# Shaping a nanobody against a Spirochaetales UPF0102 protein

The starting design is a nanobody (VHH) modelled against UPF0102 protein ENI06_12515 from Spirochaetales. Its CDR3 loop lies across the target's helical and strand residues, flanked by CDR1 and CDR2. Every structure and outcome here comes from computation, with nothing measured at the bench.

Target sequence: MNRKGREGEAAAVKYLERNGYKVVERNFHCRRGEVDIIVRKNEELVFVEVKNWDALTIDSIEHSLNSLKKQRIIGTANYFIHCHPELKESRIRFDLIFIHGELSEIDHIENAFNGVN

Starting nanobody: QVQLQESGGGLVQAGESLRLSCAASGGNFNILNLGWFRQAPGKEREFVASISRYGRTKYAMDFVKGRFTISRDNSKNTLYLQMNSLKPEDTAVYYCAAAYLSRGLENEADYHYWGQGTQVTVSS

Predicted complex (target, then binder):
Amino acid sequence: MNRKGREGEAAAVKYLERNGYKVVERNFHCRRGEVDIIVRKNEELVFVEVKNWDALTIDSIEHSLNSLKKQRIIGTANYFIHCHPELKESRIRFDLIFIHGELSEIDHIENAFNGVN
Amino acid sequence: QVQLQESGGGLVQAGESLRLSCAASGGNFNILNLGWFRQAPGKEREFVASISRYGRTKYAMDFVKGRFTISRDNSKNTLYLQMNSLKPEDTAVYYCAAAYLSRGLENEADYHYWGQGTQVTVSS
């Protein structure tokens, strides 16, 4: 991950902490895929993908939302829970965060992958 | 690609009501923020109303004092504009628009997808 991506992820973490989320893991990788940020709040375990809006095209946004990325994120989440049995009672949620405007603008989309039929 | 198609425009008399629809296809409707704009002949396109992916609404202040209601039906991938107590100055082409970011939503530049428009004409 380059410097710009690390700065965007850090901004997303600060946003999430301000909104009552507790960070569980960052930059989790496994054979099934990767997830930028894993947080929890209440009984939810939330897998978060962070995107830099200034670098995105509309086509790349739609690929991120409709492609095999969804399957890989679900597989990664299942593997993560397998490795952390203390979290097995958690409800799983998948969120998307757009970072924009030199890291000053954050658009948080909750349940981003539940809206795909 | 998200495609947007307006319908429901037409000719009505002042004081009547009209409901515009905007059908969306392609993409993920549930995460889109949506808006209505209008353009009268010889004028710039202006903001009418917006509704975020979470249902939060905004209205152009002066001309929507309880006359217009924006809504969305995610099960039908459709955006609506209910227009009551129509006046001749409401005559315009009405456009629906969609955006991924939630900020602003009052400016044309915030929106990435646009419909072709539907004509609303209000006669006295």

Numbering runs sequentially along each chain, without an antibody numbering scheme. Replacements are always in the binder, and each trial modifies, and is compared with, the best design so far.

## Trial 1

Q: In CDR3, Tyr100 rests against target Trp53, Ile58 and Ile61 and hydrogen-bonds to Glu62. Leu101 meets target Trp53, Phe98 and His100, while Ser102 hydrogen-bonds to target Asp107. Would Tyr100Asp/Leu101Ser/Ser102Thr tighten or loosen the predicted grip?

A: Loosen it, and the model cannot place the binder reliably. Small polar residues probably cover this hydrophobic patch poorly, though no single replacement can be blamed.

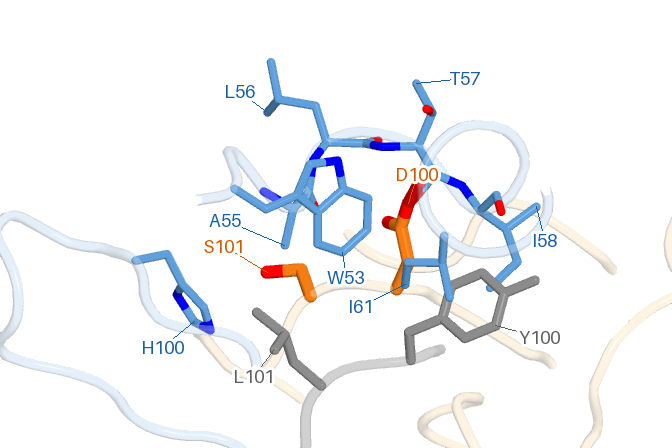
Tyr100Asp and Leu101Ser near target Trp53, Ile58 and His100, with old side chains gray, new ones orange and target residues blue. Each close-up shows one of several predicted models, with close polar atoms joined by dashes; the text follows the consensus of the predictions, so the two can differ.

## Trial 2

Q: Binder Tyr100 combines nonpolar packing with a hydrogen bond to target Glu62. Does Tyr100Leu alone enhance predicted affinity?

A: No, predicted affinity is diminished, and the pose is uncertain. Leucine lacks both ring and hydroxyl, suggesting that hydrophobicity alone is insufficient here.

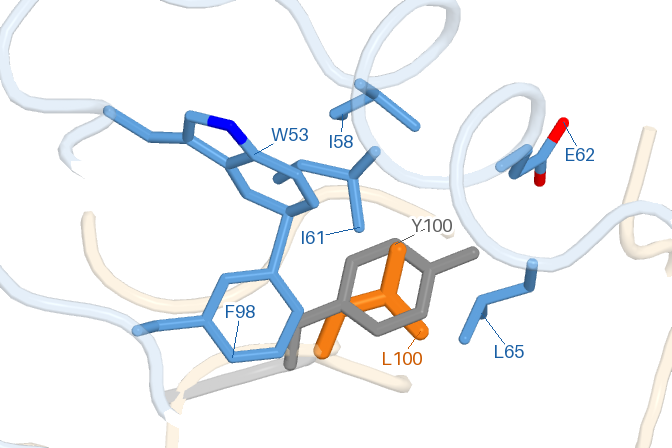
Tyr100Leu with target Trp53, Ile58, Glu62 and Phe98.

## Trial 3

Q: Asn30, in CDR1, only grazes target Gly115. Does Asn30Gly make the modelled binding better?

A: Yes, predicted binding goes up, and Gly30 is kept. It has no lasting contact with the target, although binder Gln1 now leans against target Glu62. The contacts explain little; glycine may let the loop settle more comfortably.

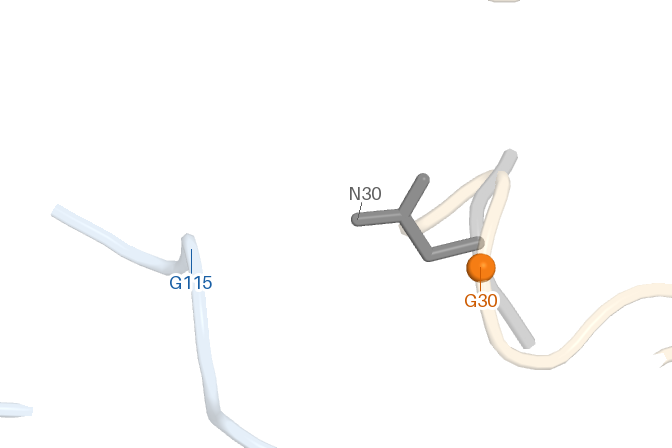
Asn30Gly beside target Gly115.

## Trial 4

Q: Arg103, in CDR3, now just brushes target Glu105, its salt-bridge partner in the starting design. Should Arg103Tyr be considered a predicted gain in binding?

A: No, it loses a great deal of predicted binding, and no dependable pose emerges. So light a contact hardly explains this. Positive charge may matter near the acidic strand, or tyrosine may disturb the loop.

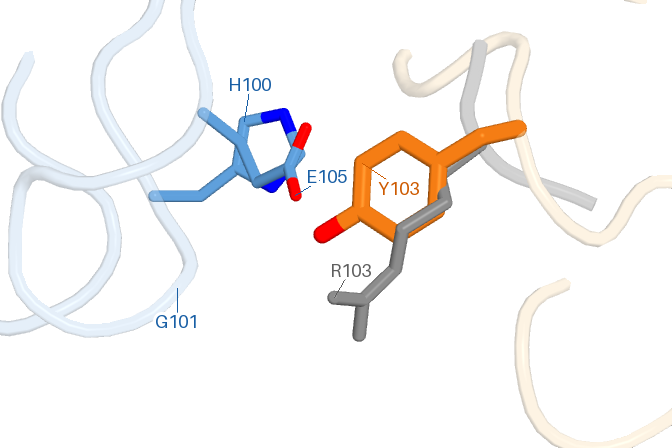
Arg103Tyr, laid onto the earlier design's pose, near target His100, Gly101 and Glu105.

## Trial 5

Q: Tyr113, at the end of CDR3, touches target Ile58 and Glu62 and hydrogen-bonds to the latter. What should Tyr113Arg do to computed binding strength, if anything?

A: Probably strengthen it, so Arg113 is carried forward. It forms salt bridges with target Asp59 and Glu62, and binder Tyr100 regains its hydrogen bond to Glu62. A long, positive side chain appears well matched to this acidic helix face.

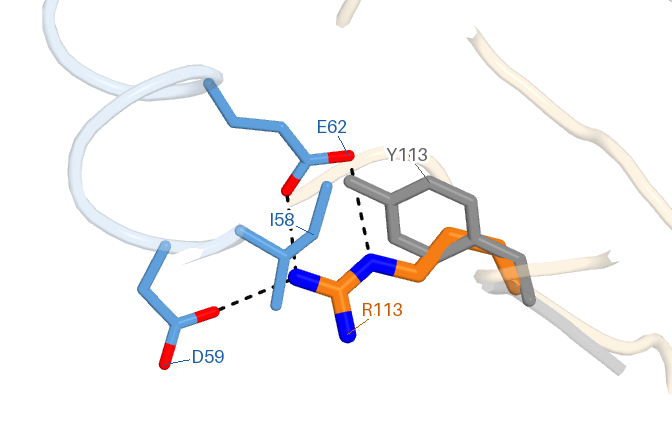
Tyr113Arg with target Ile58, Asp59 and Glu62.

## Trial 6

Q: Ile31 in CDR1 sits against target Ile109 and Ala112, and Tyr54 in CDR2 hydrogen-bonds to the backbone of target His108 and Glu110. Tyr100 spans target Trp53, Ile58, Glu62, Leu65 and Phe98. What would you expect from Ile31Leu/Tyr54Trp/Tyr100Gln?

A: Expect much weaker binding, with no trustworthy pose. Losing the ring at position 100 is a plausible cause, but anchors in all three loops change together, so their effects cannot be separated.

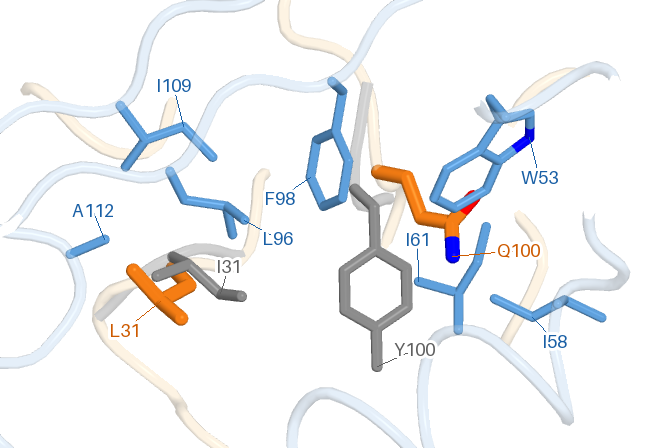
Tyr100Gln and Ile31Leu, laid onto the earlier design's pose, near target Trp53, Phe98, Ile109 and Ala112.

## Trial 7

Q: Binder Leu101 nestles among target Trp53, Phe98 and His100. Would Leu101Lys tighten or loosen the modelled grip?

A: Loosen it, the model predicts. Lysine still reaches Trp53 and His100 but leaves Phe98, while binder Arg103 picks up contact with target Glu105. A charged tip without a partner is probably unwelcome among these rings.

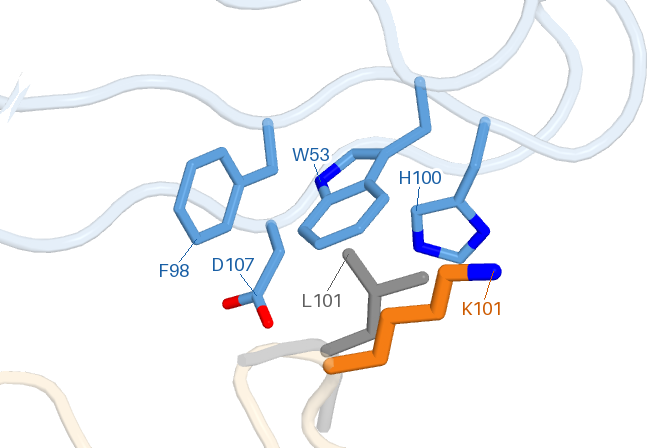
Leu101Lys with target Trp53, Phe98, His100 and Asp107.

## Trial 8

Q: Arg53, in CDR2, lies along target Ile109. Does the Arg53Lys variant show enhanced affinity in the prediction?

A: No, predicted affinity falls. Yet lysine keeps the Ile109 contact and forms a salt bridge with target Asp107. Binder Tyr54 also gains a hydrogen bond to Asp107, and binder Asn28 touches target Val116. These added contacts leave the decline unexplained.

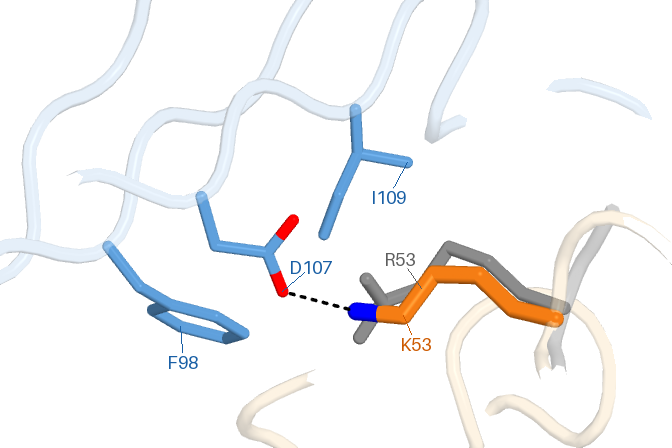
Arg53Lys with target Phe98, Asp107 and Ile109.

## Trial 9

Q: Binder Tyr100 covers target Trp53, Ile58, Leu65 and Phe98, and both touches and hydrogen-bonds to Glu62. Does Tyr100Lys improve modelled binding?

A: No, predicted binding stays about the same, and tyrosine is retained. The binder adopts a different pose, with lysine against Trp53 and Phe98 and salt-bridged to target Asp107. That new pairing may offset the lost helix contacts.

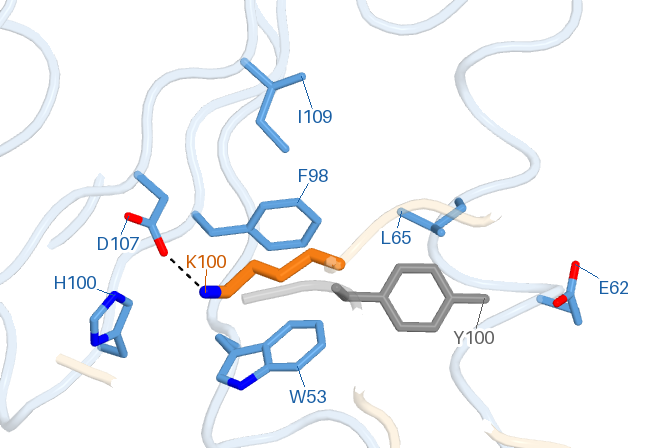
Tyr100Lys with target Trp53, Glu62, Phe98 and Asp107.

## Trial 10

Q: Ser52 and Arg56 in CDR2 have no persistent target contact, while Arg113 pairs with target Asp59 and Glu62. Is Ser52Asn/Arg56Asn/Arg113Tyr a predicted gain-of-binding variant?

A: No, it is predicted to lose binding. Neither asparagine engages the target, and Tyr113 offers packing and a hydrogen bond at Glu62 in place of the salt bridges. Undoing trial 5 is the likely cause, though the CDR2 replacements may contribute.

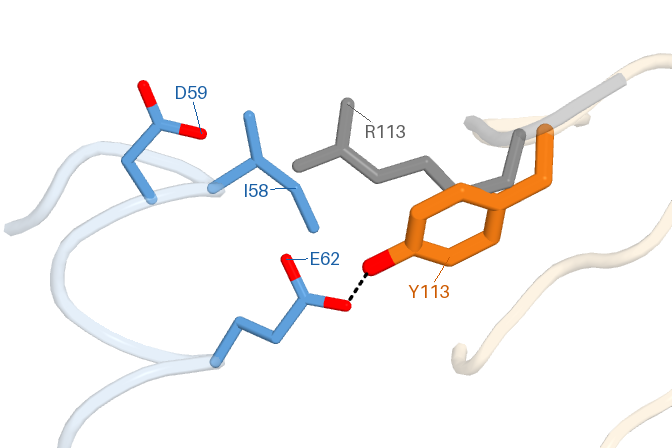
Arg113Tyr with target Ile58, Asp59 and Glu62.

## Trial 11

Q: Asn28 in CDR1 hydrogen-bonds to the backbone of target Ala112, and Tyr54 to that of target His108 and Glu110. Arg113 pairs with target Asp59 and Glu62. How might Asn28Thr/Tyr54Arg/Arg113Tyr affect computed binding strength?

A: It probably weakens it greatly. Thr28 touches target Val116, Arg54 merely skims His108, and Tyr113 returns to target Ile58 and Glu62. Giving up backbone hydrogen bonds and salt bridges together probably accounts for the large drop.

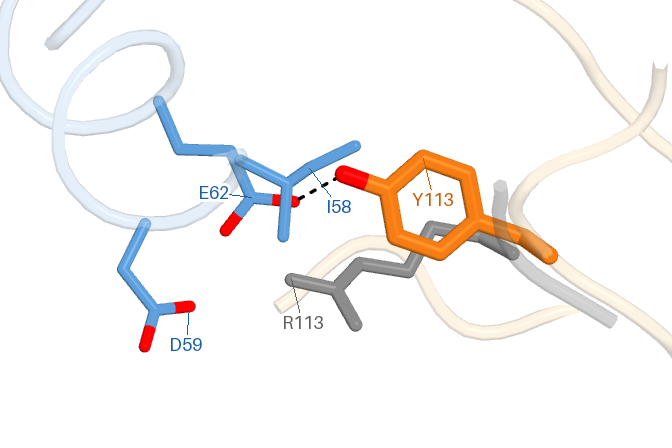
Arg113Tyr near target Ile58, Asp59 and Glu62.

## Trial 12

Q: Binder Asn28 hydrogen-bonds to the backbone of target Ala112, in a loop near the target's C-terminus. What would you expect from Asn28Met?

A: Expect stronger binding, and Met28 joins the design. It settles against target Leu65, Ala112, Phe113 and Val116. Its flexible, nonpolar chain seems to suit this hydrophobic cluster well enough to outweigh losing the Ala112 bond and a hydrogen bond from binder Ser102 to target Asp107.

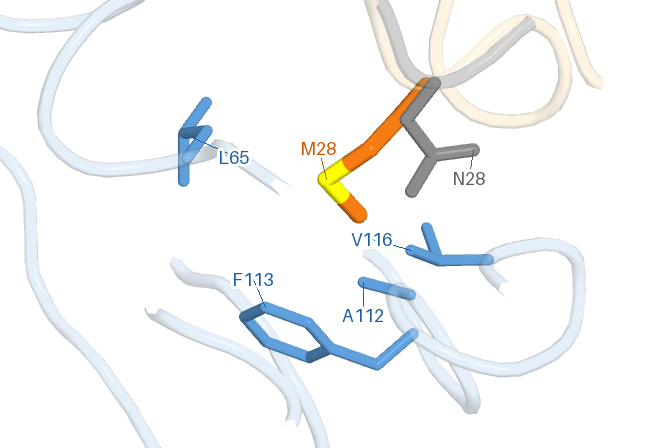
Asn28Met with target Leu65, Ala112, Phe113 and Val116.

## Trial 13

Q: In CDR3, Leu101 contacts target Trp53, Phe98 and His100, whereas Glu106 and Asp110 have no regular target partner. Would Leu101Phe/Glu106Tyr/Asp110Arg tighten or loosen the predicted grip?

A: Neither, likely, so none is adopted here. Phe101 keeps leucine's neighbours, Tyr106 stays unengaged, and Arg110 forms a salt bridge with target Glu105. Binder Val2 and Ile31 gain contact with target Glu62 and Leu96, respectively. However, binder Met28 leaves target Val116, Tyr54 loses its bond to target His108, and Tyr100 leaves target Ile58. Gains and losses may cancel.

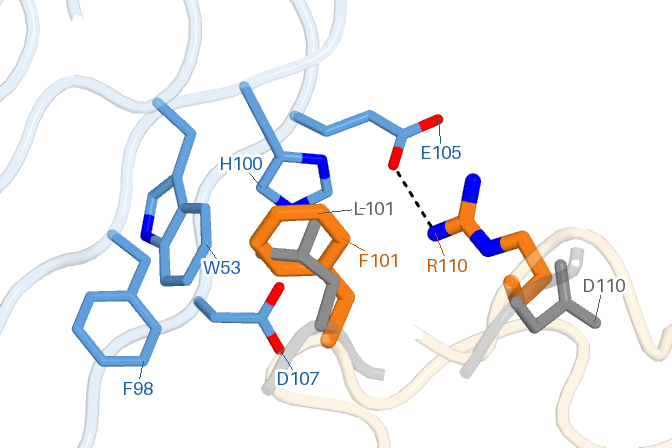
Leu101Phe and Asp110Arg with target Trp53, Phe98, His100 and Glu105.

## Trial 14

Q: With Met28 in place, binder Tyr100 contacts target Trp53, Ile58, Phe98 and Glu62, hydrogen-bonding to the last. Does Tyr100Lys enhance predicted affinity in this setting?

A: No, predicted affinity is sharply diminished, and the model finds no convincing placement. The same replacement was neutral in trial 9, in a different pose. Perhaps that arrangement is less accessible with Met28 present.

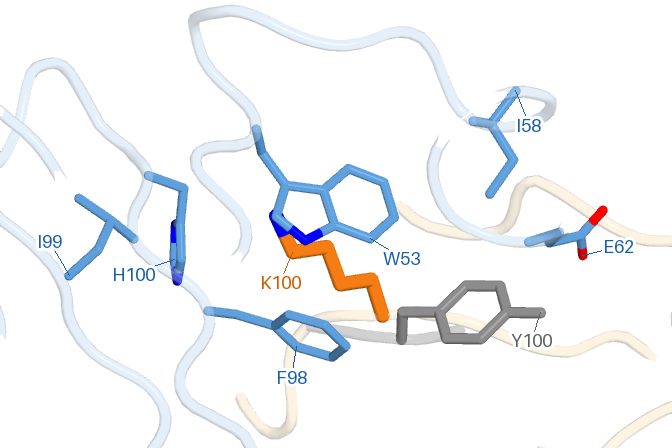
Tyr100Lys, laid onto the earlier design's pose, near target Trp53, Ile58, Glu62 and Phe98.

## Trial 15

Q: Binder Tyr100 still lies against target Trp53, Ile58 and Phe98, hydrogen-bonded to Glu62. Does Tyr100Met make modelled binding better?

A: No, it is predicted to bind far worse. Methionine touches target Trp53, Glu62, Leu65 and Phe98, but misses Ile58 and loses the hydrogen bond. As with leucine, nonpolar bulk seems a poor substitute for tyrosine's ring and hydroxyl in this pose.

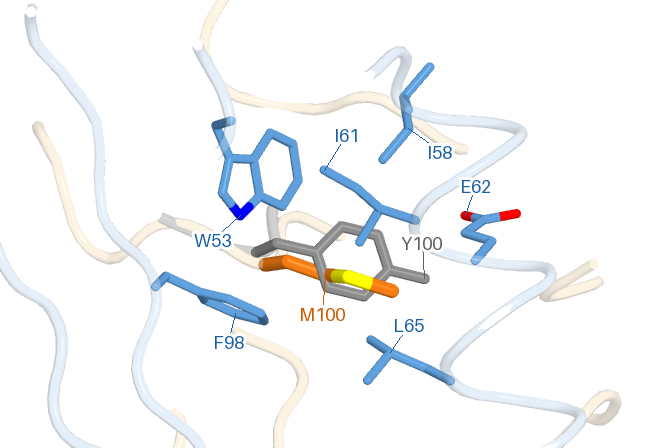
Tyr100Met with target Trp53, Glu62, Leu65 and Phe98.

## Trial 16

Q: In CDR3, Ala99 and Asp110 lack stable target contacts, and Leu101 meets target Trp53, Phe98 and His100. Should Ala99Ser/Leu101Phe/Asp110Arg count as a predicted gain?

A: Yes, it gains predicted binding, and all three are kept. Ser99 makes no lasting contact, Phe101 rests on Trp53 and His100, and Arg110 pairs with target Glu105. Binder Arg53 gains a salt bridge and Ser102 a hydrogen bond to target Asp107. The backbone of binder Val2 bonds to target Glu62, while Tyr100 leaves target Ile58.

Trial 13 shared Phe101 and Arg110 without improving, so adding Ser99 or retaining Glu106 appears to matter, perhaps through loop shape. No single replacement can take the credit.

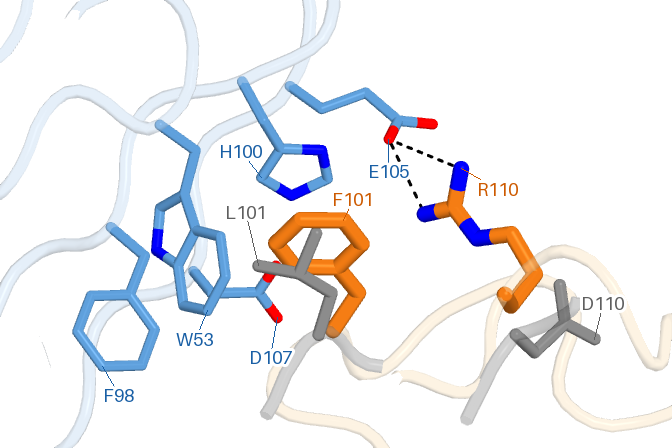
Leu101Phe and Asp110Arg near target Trp53, Phe98, His100 and Glu105.

## The resulting design and what the target wants

The best design overall carries Asn28Met/Asn30Gly/Ala99Ser/Leu101Phe/Asp110Arg/Tyr113Arg. Its predicted binding is far better than at the start, and its interface is modelled with confidence.

Final nanobody: QVQLQESGGGLVQAGESLRLSCAASGGMFGILNLGWFRQAPGKEREFVASISRYGRTKYAMDFVKGRFTISRDNSKNTLYLQMNSLKPEDTAVYYCAASYFSRGLENEARYHRWGQGTQVTVSS

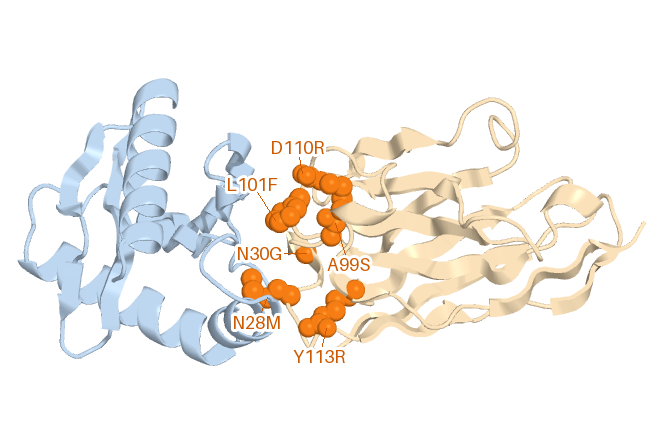
The whole final complex, with the target pale blue, the binder pale orange and side chains that differ from the start as orange spheres.

The predictions favor a hydrophobic centre edged with positive charge. Binder position 100 is best left as tyrosine, with its ring against target Trp53 and Phe98 and a hydrogen bond to Glu62. Position 101 suits leucine or phenylalanine beside target Trp53 and His100. In CDR1, methionine at 28 covers target Leu65, Phe113 and Val116, Ile31 meets target Ile109 and Ala112, and glycine is preferred to asparagine at 30.

Around that centre, the predictions favor arginine at binder 113 for target Asp59 and Glu62, and at 53 for target Asp107 and Ile109. Binder Arg110 pairs with target Glu105, although its benefit is never isolated. Binder Tyr54 and Ser102, also never replaced alone, hydrogen-bond to the target's Glu110 backbone and Asp107, respectively.

They disfavor exchanging Tyr100 for a non-aromatic residue, putting lysine at 53 or 101, and putting tyrosine in place of arginine at 103 or 113. A new salt bridge does not guarantee better predicted binding, and a replacement tolerated in one design may be costly in another.